A proline with a serine on each side, and an aspartate just beyond each serine, marks the site this nanobody covers. The target is a Halobacterial output domain-containing protein from Haladaptatus, or possibly one domain of it. All structures and binding changes here come from computation, with nothing measured in the lab.

Target: METYADPSRHPSTSVKQAVAALEECDPEQLGTLSAAVDIDELARVFDSPSDRESISFQYCGYSITVASTHLMCIES

Starting nanobody: QVQLVESGGALVQPGGSLRLSCAASGFTVSHYVMRWYRQAPGKEREWVAGMNGRSGRTSYEDSVKGRFTISRDDARNTVYLQMNSLKPEDTAVYYCNVVIGRPYWGQGTQVTVSS

A model of the two together, with the target as the first chain:
Amino acid sequence: METYADPSRHPSTSVKQAVAALEECDPEQLGTLSAAVDIDELARVFDSPSDRESISFQYCGYSITVASTHLMCIES
Amino acid sequence: QVQLVESGGALVQPGGSLRLSCAASGFTVSHYVMRWYRQAPGKEREWVAGMNGRSGRTSYEDSVKGRFTISRDDARNTVYLQMNSLKPEDTAVYYCNVVIGRPYWGQGTQVTVSS
């Protein structure tokens, strides 16, 4: 799955909402994202003015990449 | 309705300077990440410079560091690219970019550096 995250929201919110949609559950039912990725680093990459930064991590059985272009890739 | 309009491209000699403008409408440039890209004939579009409108943080591609400066005028809702010490390899169409749910691009402005 590829989608652009809403730049008006913290990227952690966008990640949880996308995974919750795939799992067909409420985001509050998901595991803690901070256990899967450094939340401050996720925000730093998301807000980078470069288009060449990304961060990848495992969360809820998915492989997730968040790019500074705001593109999110979610693979199972 | 998001719109970006680039201007200021010209033919210049090597070592010359230009300032490009990107006039934005439909959003406030100080709230988003604004970027400049360029595309030379037969090549892929490449990132050149960016500015996070909220933090003011800037970043540059290595080949333009120290020569190019991104800036903005919030009253005019306009982003600039000051290009100094221009080289023939800077010849390209320059594009302004913002991502708001999807990428938006201007029409581009041609910069040609030739003796």

Numbering runs sequentially along each chain, without an antibody scheme. Every substitution is in the binder, and each variant is compared with the parent, the best design up to that point.

## Positions 54 and 57

The first variant changes arginine 54 to phenylalanine and arginine 57 to histidine, both in CDR2. Arg54 forms a salt bridge with target Asp47, while Arg57 sits near the like-charged target Arg44. On this prediction, the pair would make binding much weaker. Phe54 only grazes target Pro7, and His57 rests against target Pro49. Losing the salt bridge may outweigh any relief from repulsion, though neither substitution is tested alone.

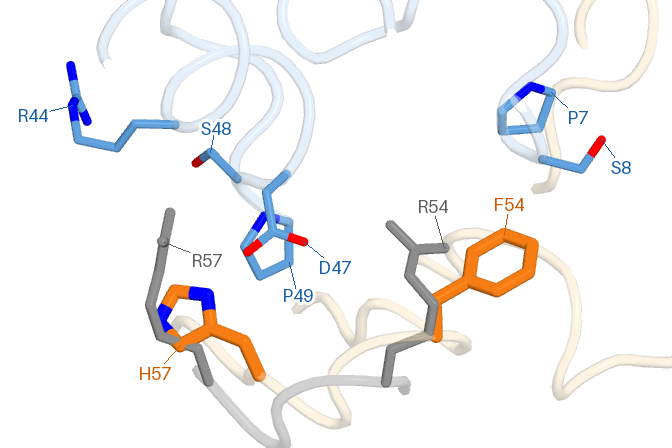
Arginine 54 to phenylalanine and arginine 57 to histidine near target Arg44, Asp47 and Pro49, with old side chains gray, new ones orange and target residues blue. In every panel, a dashed line is a polar contact in that particular model; the text counts only contacts that most of the models share.

## Positions 100 and 101

In CDR3, isoleucine 100 goes to leucine and glycine 101 to leucine. Both old residues brush target Pro7, and Gly101 also brushes target Tyr4. This variant is a stronger predicted binder and becomes the parent. Leu100 makes only light contacts, while Leu101 lies against target Asp6. Binder Val99 gains packing and a backbone hydrogen bond with target His70, and binder Arg35 now presses on target Asp51, so the benefit may come from a resettled interface.

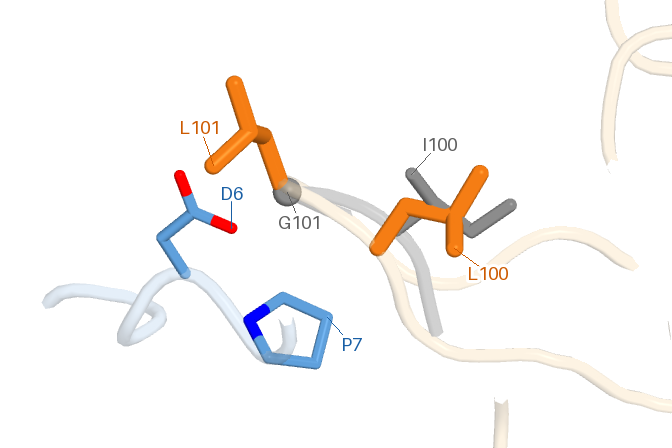
Isoleucine 100 to leucine and glycine 101 to leucine, with target Asp6 and Pro7.

## Positions 57, 99 and 101

Next come arginine 57 to threonine, valine 99 to proline and leucine 101 to glycine. In this parent, Arg57 contacts target Pro49, Val99 meets target Tyr4 and His70, and Leu101 meets target Asp6. The predicted consequence is strengthened binding, and all three carry forward. Thr57 holds the contact with target Pro49, and Pro99 stays against target His70 without the hydrogen bond. Proline may stiffen CDR3 in a useful shape, but the credit cannot be divided.

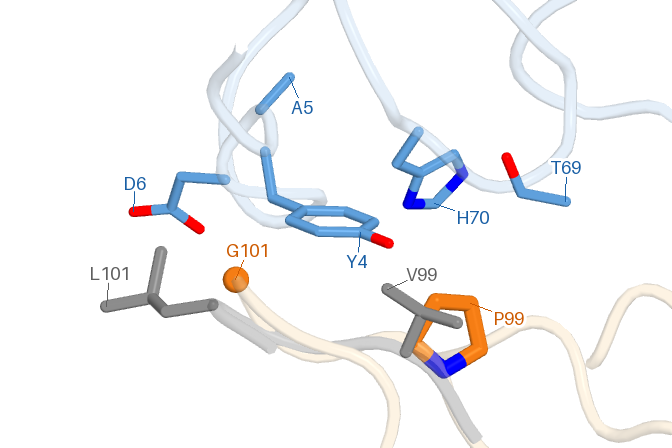
Valine 99 to proline and leucine 101 to glycine, with target Tyr4, Asp6 and His70.

## Position 102

Arginine 102 to isoleucine replaces a CDR3 residue that only skims target Tyr4. The predicted call is reduced binding, so the parent stays. Ile102 skims the same tyrosine, which leaves the contacts with no explanation to offer. A charged, flexible side chain may simply suit the edge of the interface better than a branched hydrophobic one.

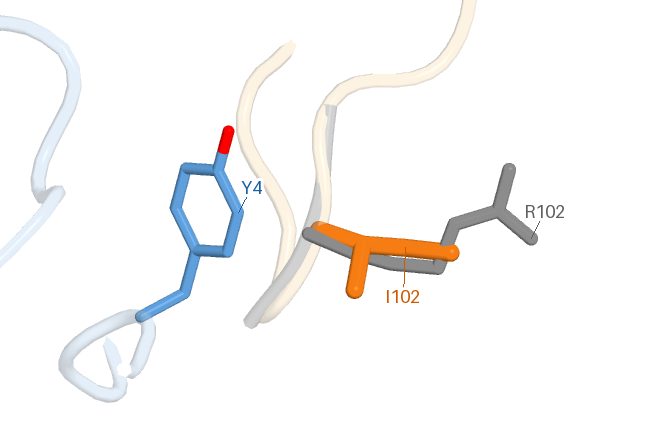
Arginine 102 to isoleucine beside target Tyr4.

## Positions 99, 100 and 101

This variant takes proline 99 to tryptophan, leucine 100 to isoleucine and glycine 101 to leucine. Pro99 rests on target His70, and the other two lightly touch the target's N-terminal stretch. As modelled, the set would make binding much weaker. Trp99 meets target Tyr4 and Thr69 instead, Leu101 reaches target Asp6, and binder Ser59 loses target Ser50. The bulky indole may shift the whole binder.

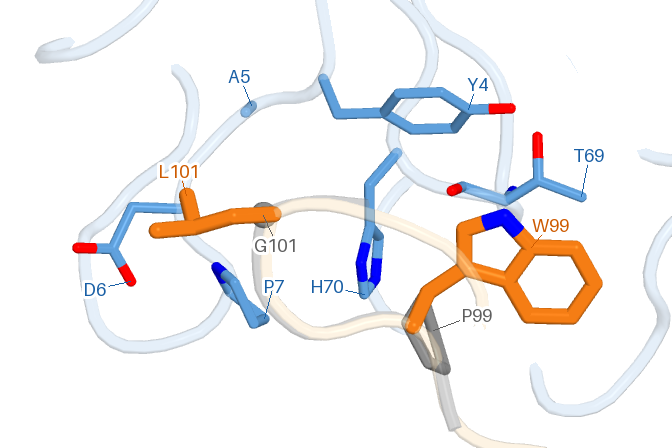
Proline 99 to tryptophan and glycine 101 to leucine, with target Tyr4, Asp6, Thr69 and His70.

## Positions 50 and 102

Glycine 50 to isoleucine, in CDR2, is paired with arginine 102 to isoleucine. Gly50 just reaches target Pro49, and Arg102 just reaches target Tyr4. The variant is a far weaker predicted binder, with no reliable placement on the target. Ile102 is already unfavorable alone, but the larger drop suggests that Ile50 crowds the target's proline loop.

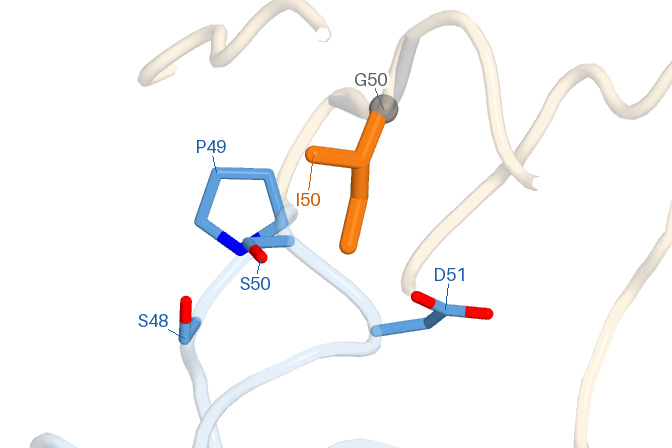
Glycine 50 to isoleucine, overlaid on the parent's pose, with target Ser48 through Asp51.

## Positions 33 and 52

Here the substitutions are valine 33 to tyrosine in CDR1 and asparagine 52 to histidine in CDR2. Val33 lightly touches target Asp47, Ser48 and Pro49, and Asn52 hydrogen-bonds to the backbone of that aspartate. The computed consequence is greatly weakened binding. The pose is too uncertain to read contacts from, but two new rings may be more than this space can take.

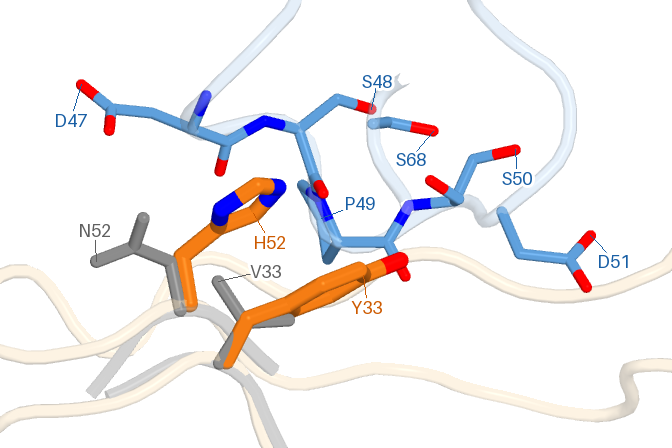
Valine 33 to tyrosine and asparagine 52 to histidine, overlaid on the parent's pose, near target Asp47, Ser48 and Pro49.

## Positions 100 and 102

Leucine 100 to phenylalanine and arginine 102 to tyrosine replace residues that graze target Pro7 and Tyr4, respectively. The prediction is sharply reduced binding. Phe100 still only grazes the proline, and Tyr102 finds no lasting partner. Binder Val33 gains packing and binder Arg54 a salt bridge, both with target Asp47, so the contacts do not account for the drop.

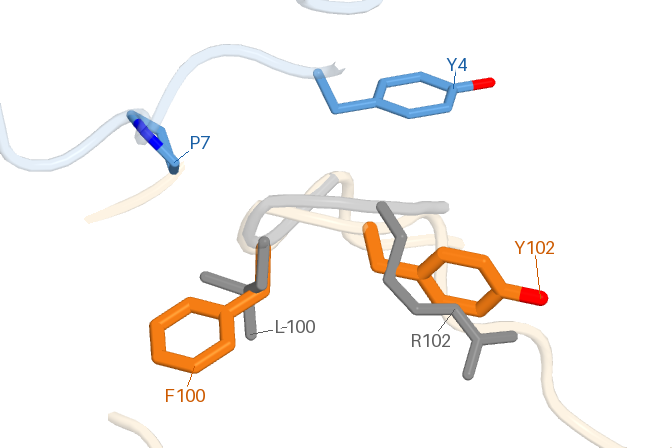
Leucine 100 to phenylalanine and arginine 102 to tyrosine, with target Tyr4 and Pro7.

## Position 54

Arginine 54 to lysine alters a residue that has no consistent target contact in the current parent. On this prediction, binding would be about the same, and Arg54 stays. Lys54 finds no partner either. That fits a swap that keeps the charge at a position now off the interface.

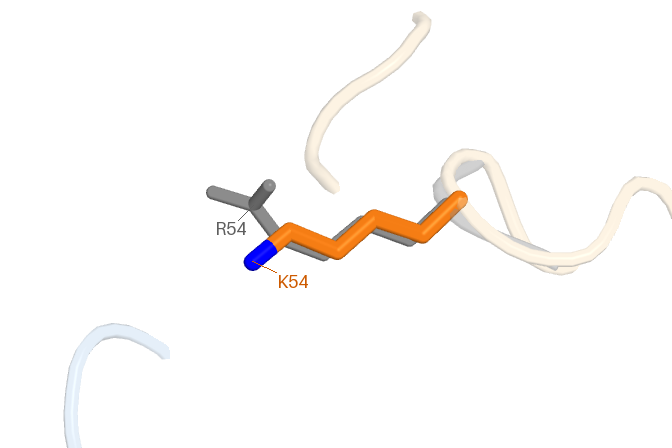
Arginine 54 to lysine, with no target residue close enough to draw.

## Positions 58, 99 and 100

This set is threonine 58 to valine, proline 99 to leucine and leucine 100 to serine. Thr58 in CDR2 brushes target Pro49, Pro99 sits against target His70, and Leu100 brushes target Pro7. The result is a much weaker predicted binder. Val58 and Ser100 keep the light contacts and Leu99 adds target Thr69, but binder Ser59 again loses target Ser50. Giving up proline's rigidity may be part of the cost.

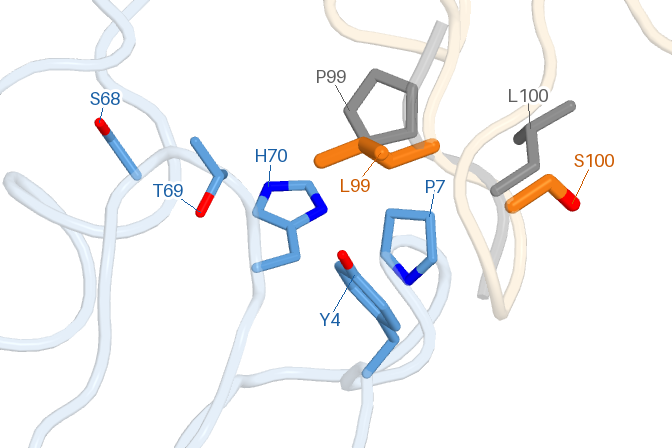
Proline 99 to leucine and leucine 100 to serine, with target Pro7, Thr69 and His70.

## Position 33

Valine 33 to isoleucine adds one carbon to a side chain in marginal contact with target Asp47, Ser48 and Pro49. The predicted consequence is strengthened binding, and this becomes the parent. Ile33 packs properly against target Asp47. Since the substitution comes alone, the gain belongs to it, probably because it fills a small gap while keeping valine's branched shape.

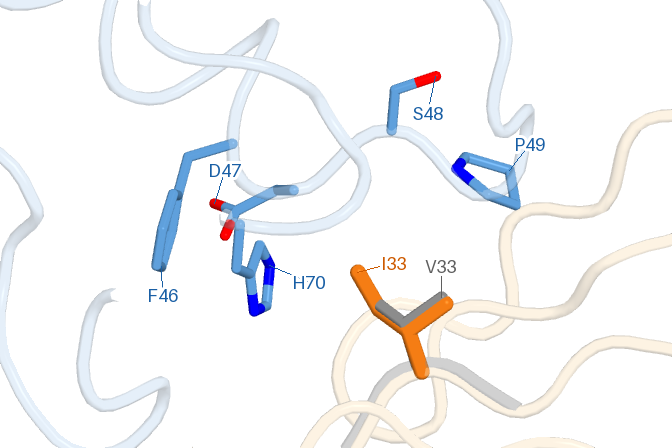
Valine 33 to isoleucine, with target Phe46, Asp47, Ser48, Pro49 and His70.

## Positions 50, 59 and 101

Now glycine 50 goes to serine, serine 59 to arginine and glycine 101 to isoleucine. Gly50 skims target Pro49, Ser59 in CDR2 lies against target Pro49 and Ser50, and Gly101 skims target Tyr4, Ala5 and Pro7. The computed call is greatly reduced binding, and no dependable pose emerges. All three add bulk, and crowding around the target's proline is a plausible cause.

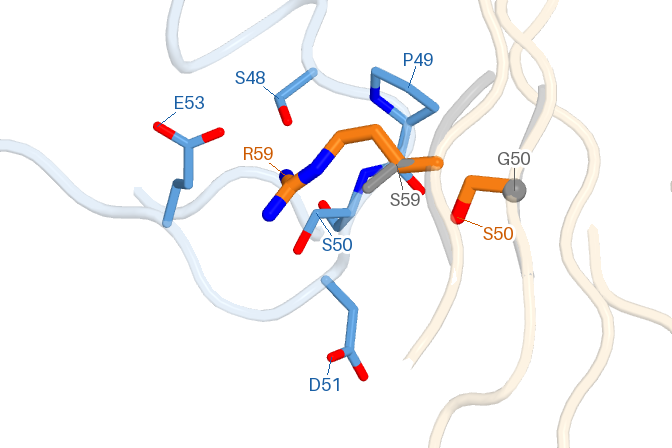
Glycine 50 to serine and serine 59 to arginine, overlaid on the parent's pose, near target Pro49, Ser50 and Asp51.

## Positions 51, 59 and 100

The substitutions are methionine 51 to valine, serine 59 to isoleucine and leucine 100 to tryptophan. Met51 in CDR2 grazes target Pro49, Ser59 meets target Pro49 and Ser50, and Leu100 grazes target Pro7. As modelled, these would make binding far weaker. Each new residue keeps the same partners, and binder Trp47 even gains a hydrogen bond to the backbone of target Pro49. The contacts leave this loss unexplained.

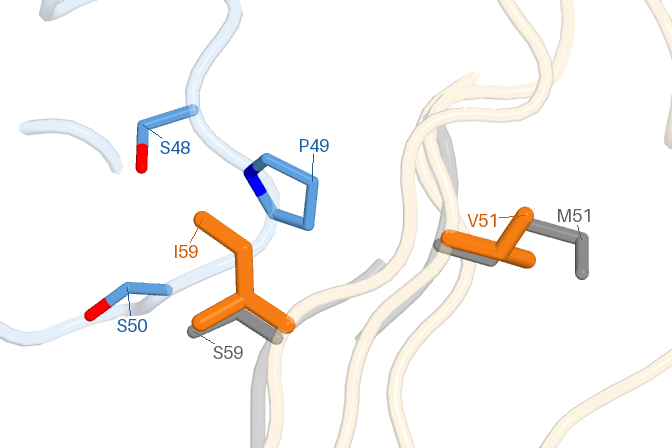
Methionine 51 to valine and serine 59 to isoleucine, with target Ser48, Pro49 and Ser50.

## Positions 35 and 102

Arginine 35 to methionine comes with arginine 102 to valine. Arg35 in CDR1 hydrogen-bonds to the backbone of target Ser48, Pro49, Ser50 and Ser68 and lies against target Asp51, while Arg102 brushes target Tyr4. This variant is a much weaker predicted binder and cannot be placed with confidence. Methionine's side chain cannot donate hydrogen bonds, so losing that network is the likeliest cause, though Val102 may contribute.

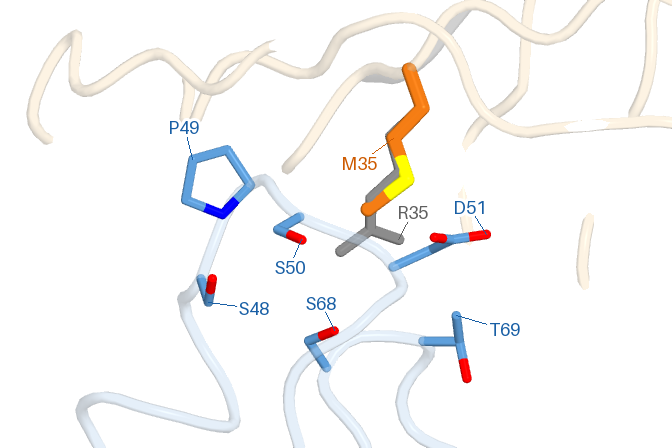
Arginine 35 to methionine, with target Ser48 through Asp51 and Ser68.

## Position 52

Asparagine 52 to arginine replaces the residue that hydrogen-bonds to the backbone of target Asp47. The predicted consequence is greatly weakened binding. Arg52 keeps that bond, adds a salt bridge to the aspartate, and packs against it and target Pro49. However, binder Thr57 loses target Pro49 and binder Ser59 loses target Ser50. The long side chain seems to win its own contacts by displacing the rest of CDR2.

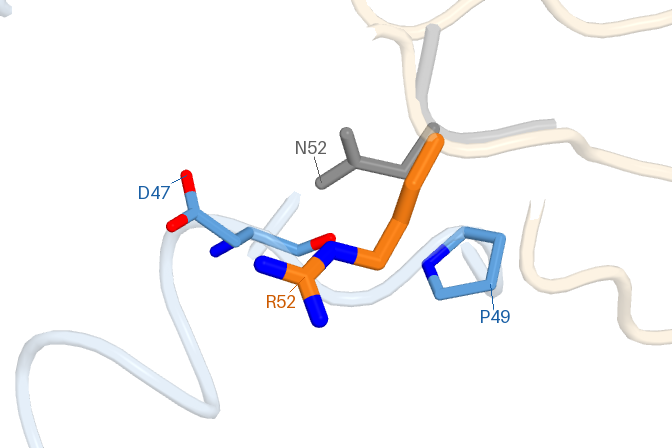
Asparagine 52 to arginine, with target Asp47 and Pro49.

## Positions 99 and 103

Proline 99 to leucine and proline 103 to methionine replace CDR3 residues resting on target His70 and Tyr4, respectively. The prediction is sharply reduced binding. Leu99 keeps the histidine, but Met103 moves to target Thr69 and binder Tyr32 loses target Pro7. Binder Trp47 gains a hydrogen bond to the backbone of target Pro49. A looser CDR3 may hold the target's N-terminal stretch less well.

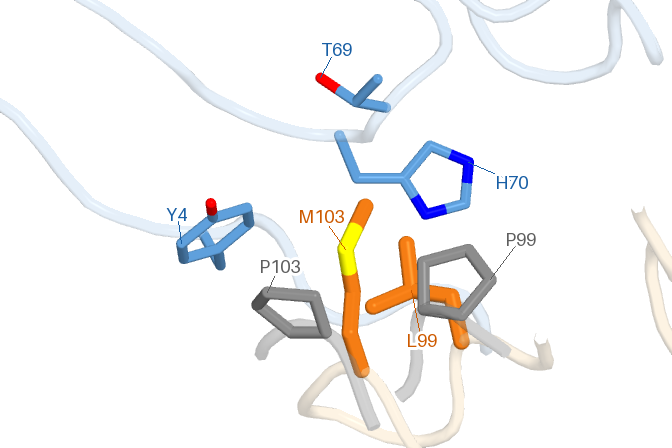
Proline 99 to leucine and proline 103 to methionine, with target Tyr4, Thr69 and His70.

## Positions 32, 35 and 102

This variant combines tyrosine 32 to leucine, arginine 35 to histidine and arginine 102 to tyrosine. Tyr32 in CDR1 lies against target Pro7, Arg35 makes its backbone hydrogen bonds, and Arg102 skims target Tyr4. On this prediction, binding would be far weaker, with no trustworthy pose. Histidine is probably too short to replace the arginine network, although the other substitutions may share the blame.

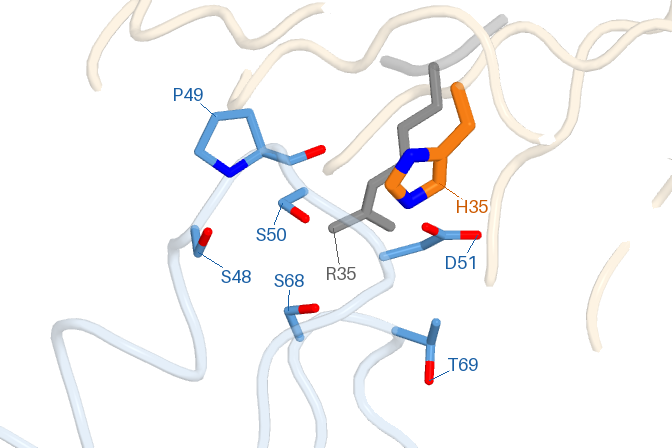
Arginine 35 to histidine, with target Ser48 through Asp51 and Ser68.

## Positions 59 and 103

Serine 59 goes to leucine and proline 103 to serine. Ser59 contacts target Pro49 and Ser50, and Pro103 contacts target Tyr4. The variant is a much weaker predicted binder. Leu59 keeps only the proline, and Ser103 has no stable partner. Binder Trp47 gains packing and a hydrogen bond with target Pro49, which apparently cannot make up for those losses.

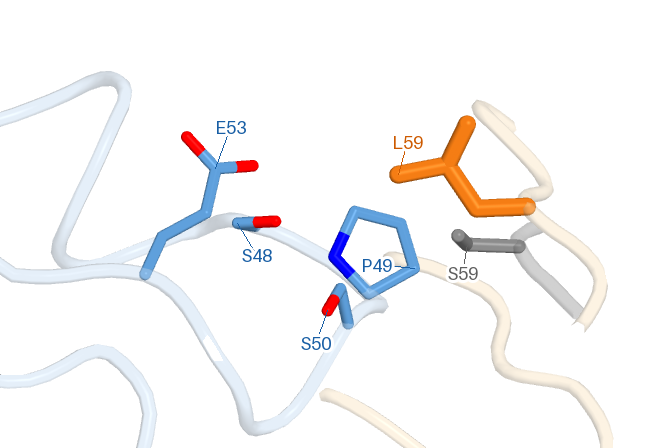
Serine 59 to leucine, with target Ser48, Pro49, Ser50 and Glu53.

## What the predictions favor

The best design is the valine 33 to isoleucine variant, which also carries Thr57, Pro99 and Leu100. Its modelled interface is confident, and its predicted binding is far stronger than that of the start.

Final nanobody: QVQLVESGGALVQPGGSLRLSCAASGFTVSHYIMRWYRQAPGKEREWVAGMNGRSGTTSYEDSVKGRFTISRDDARNTVYLQMNSLKPEDTAVYYCNVPLGRPYWGQGTQVTVSS

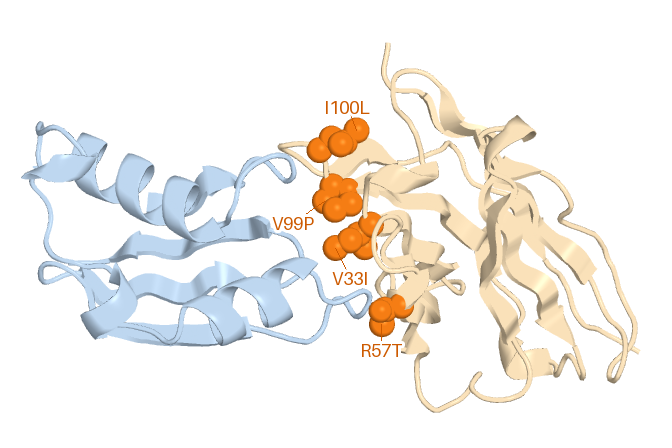
The final complex, with the target pale blue, the binder pale orange and side chains that differ from the start as orange spheres.

The predictions favor a close fit around the target's Asp47 to Arg52 stretch. Binder Arg35 supplies hydrogen bonds to its backbone. Framework Tyr37 hydrogen-bonds to target Asp51, and framework Trp47 covers target Ser50, Asp51 and Arg52, though neither is varied here. Beside target Asp47, the binder does best with a medium, branched hydrophobe at 33 and a compact hydrogen-bonding amide at 52. Around target Pro49, the favored binder residues are small: Gly50, Thr57 and Ser59.

On the other side of the site, binder Tyr32 covers target Pro7, while binder Pro99 and Pro103 meet target His70 and Tyr4. Binder Arg102 is preferred to isoleucine despite its slight contact, and position 54 accepts lysine.

The predictions argue against replacing binder Arg35 or those two prolines, adding bulk at 50, 52 or 59, and putting aromatics into CDR3 at 99, 100 or 102. Of these warnings, only the one at 52 rests on a lone substitution. It also shows that a new salt bridge can come with weaker predicted binding when neighboring contacts are lost.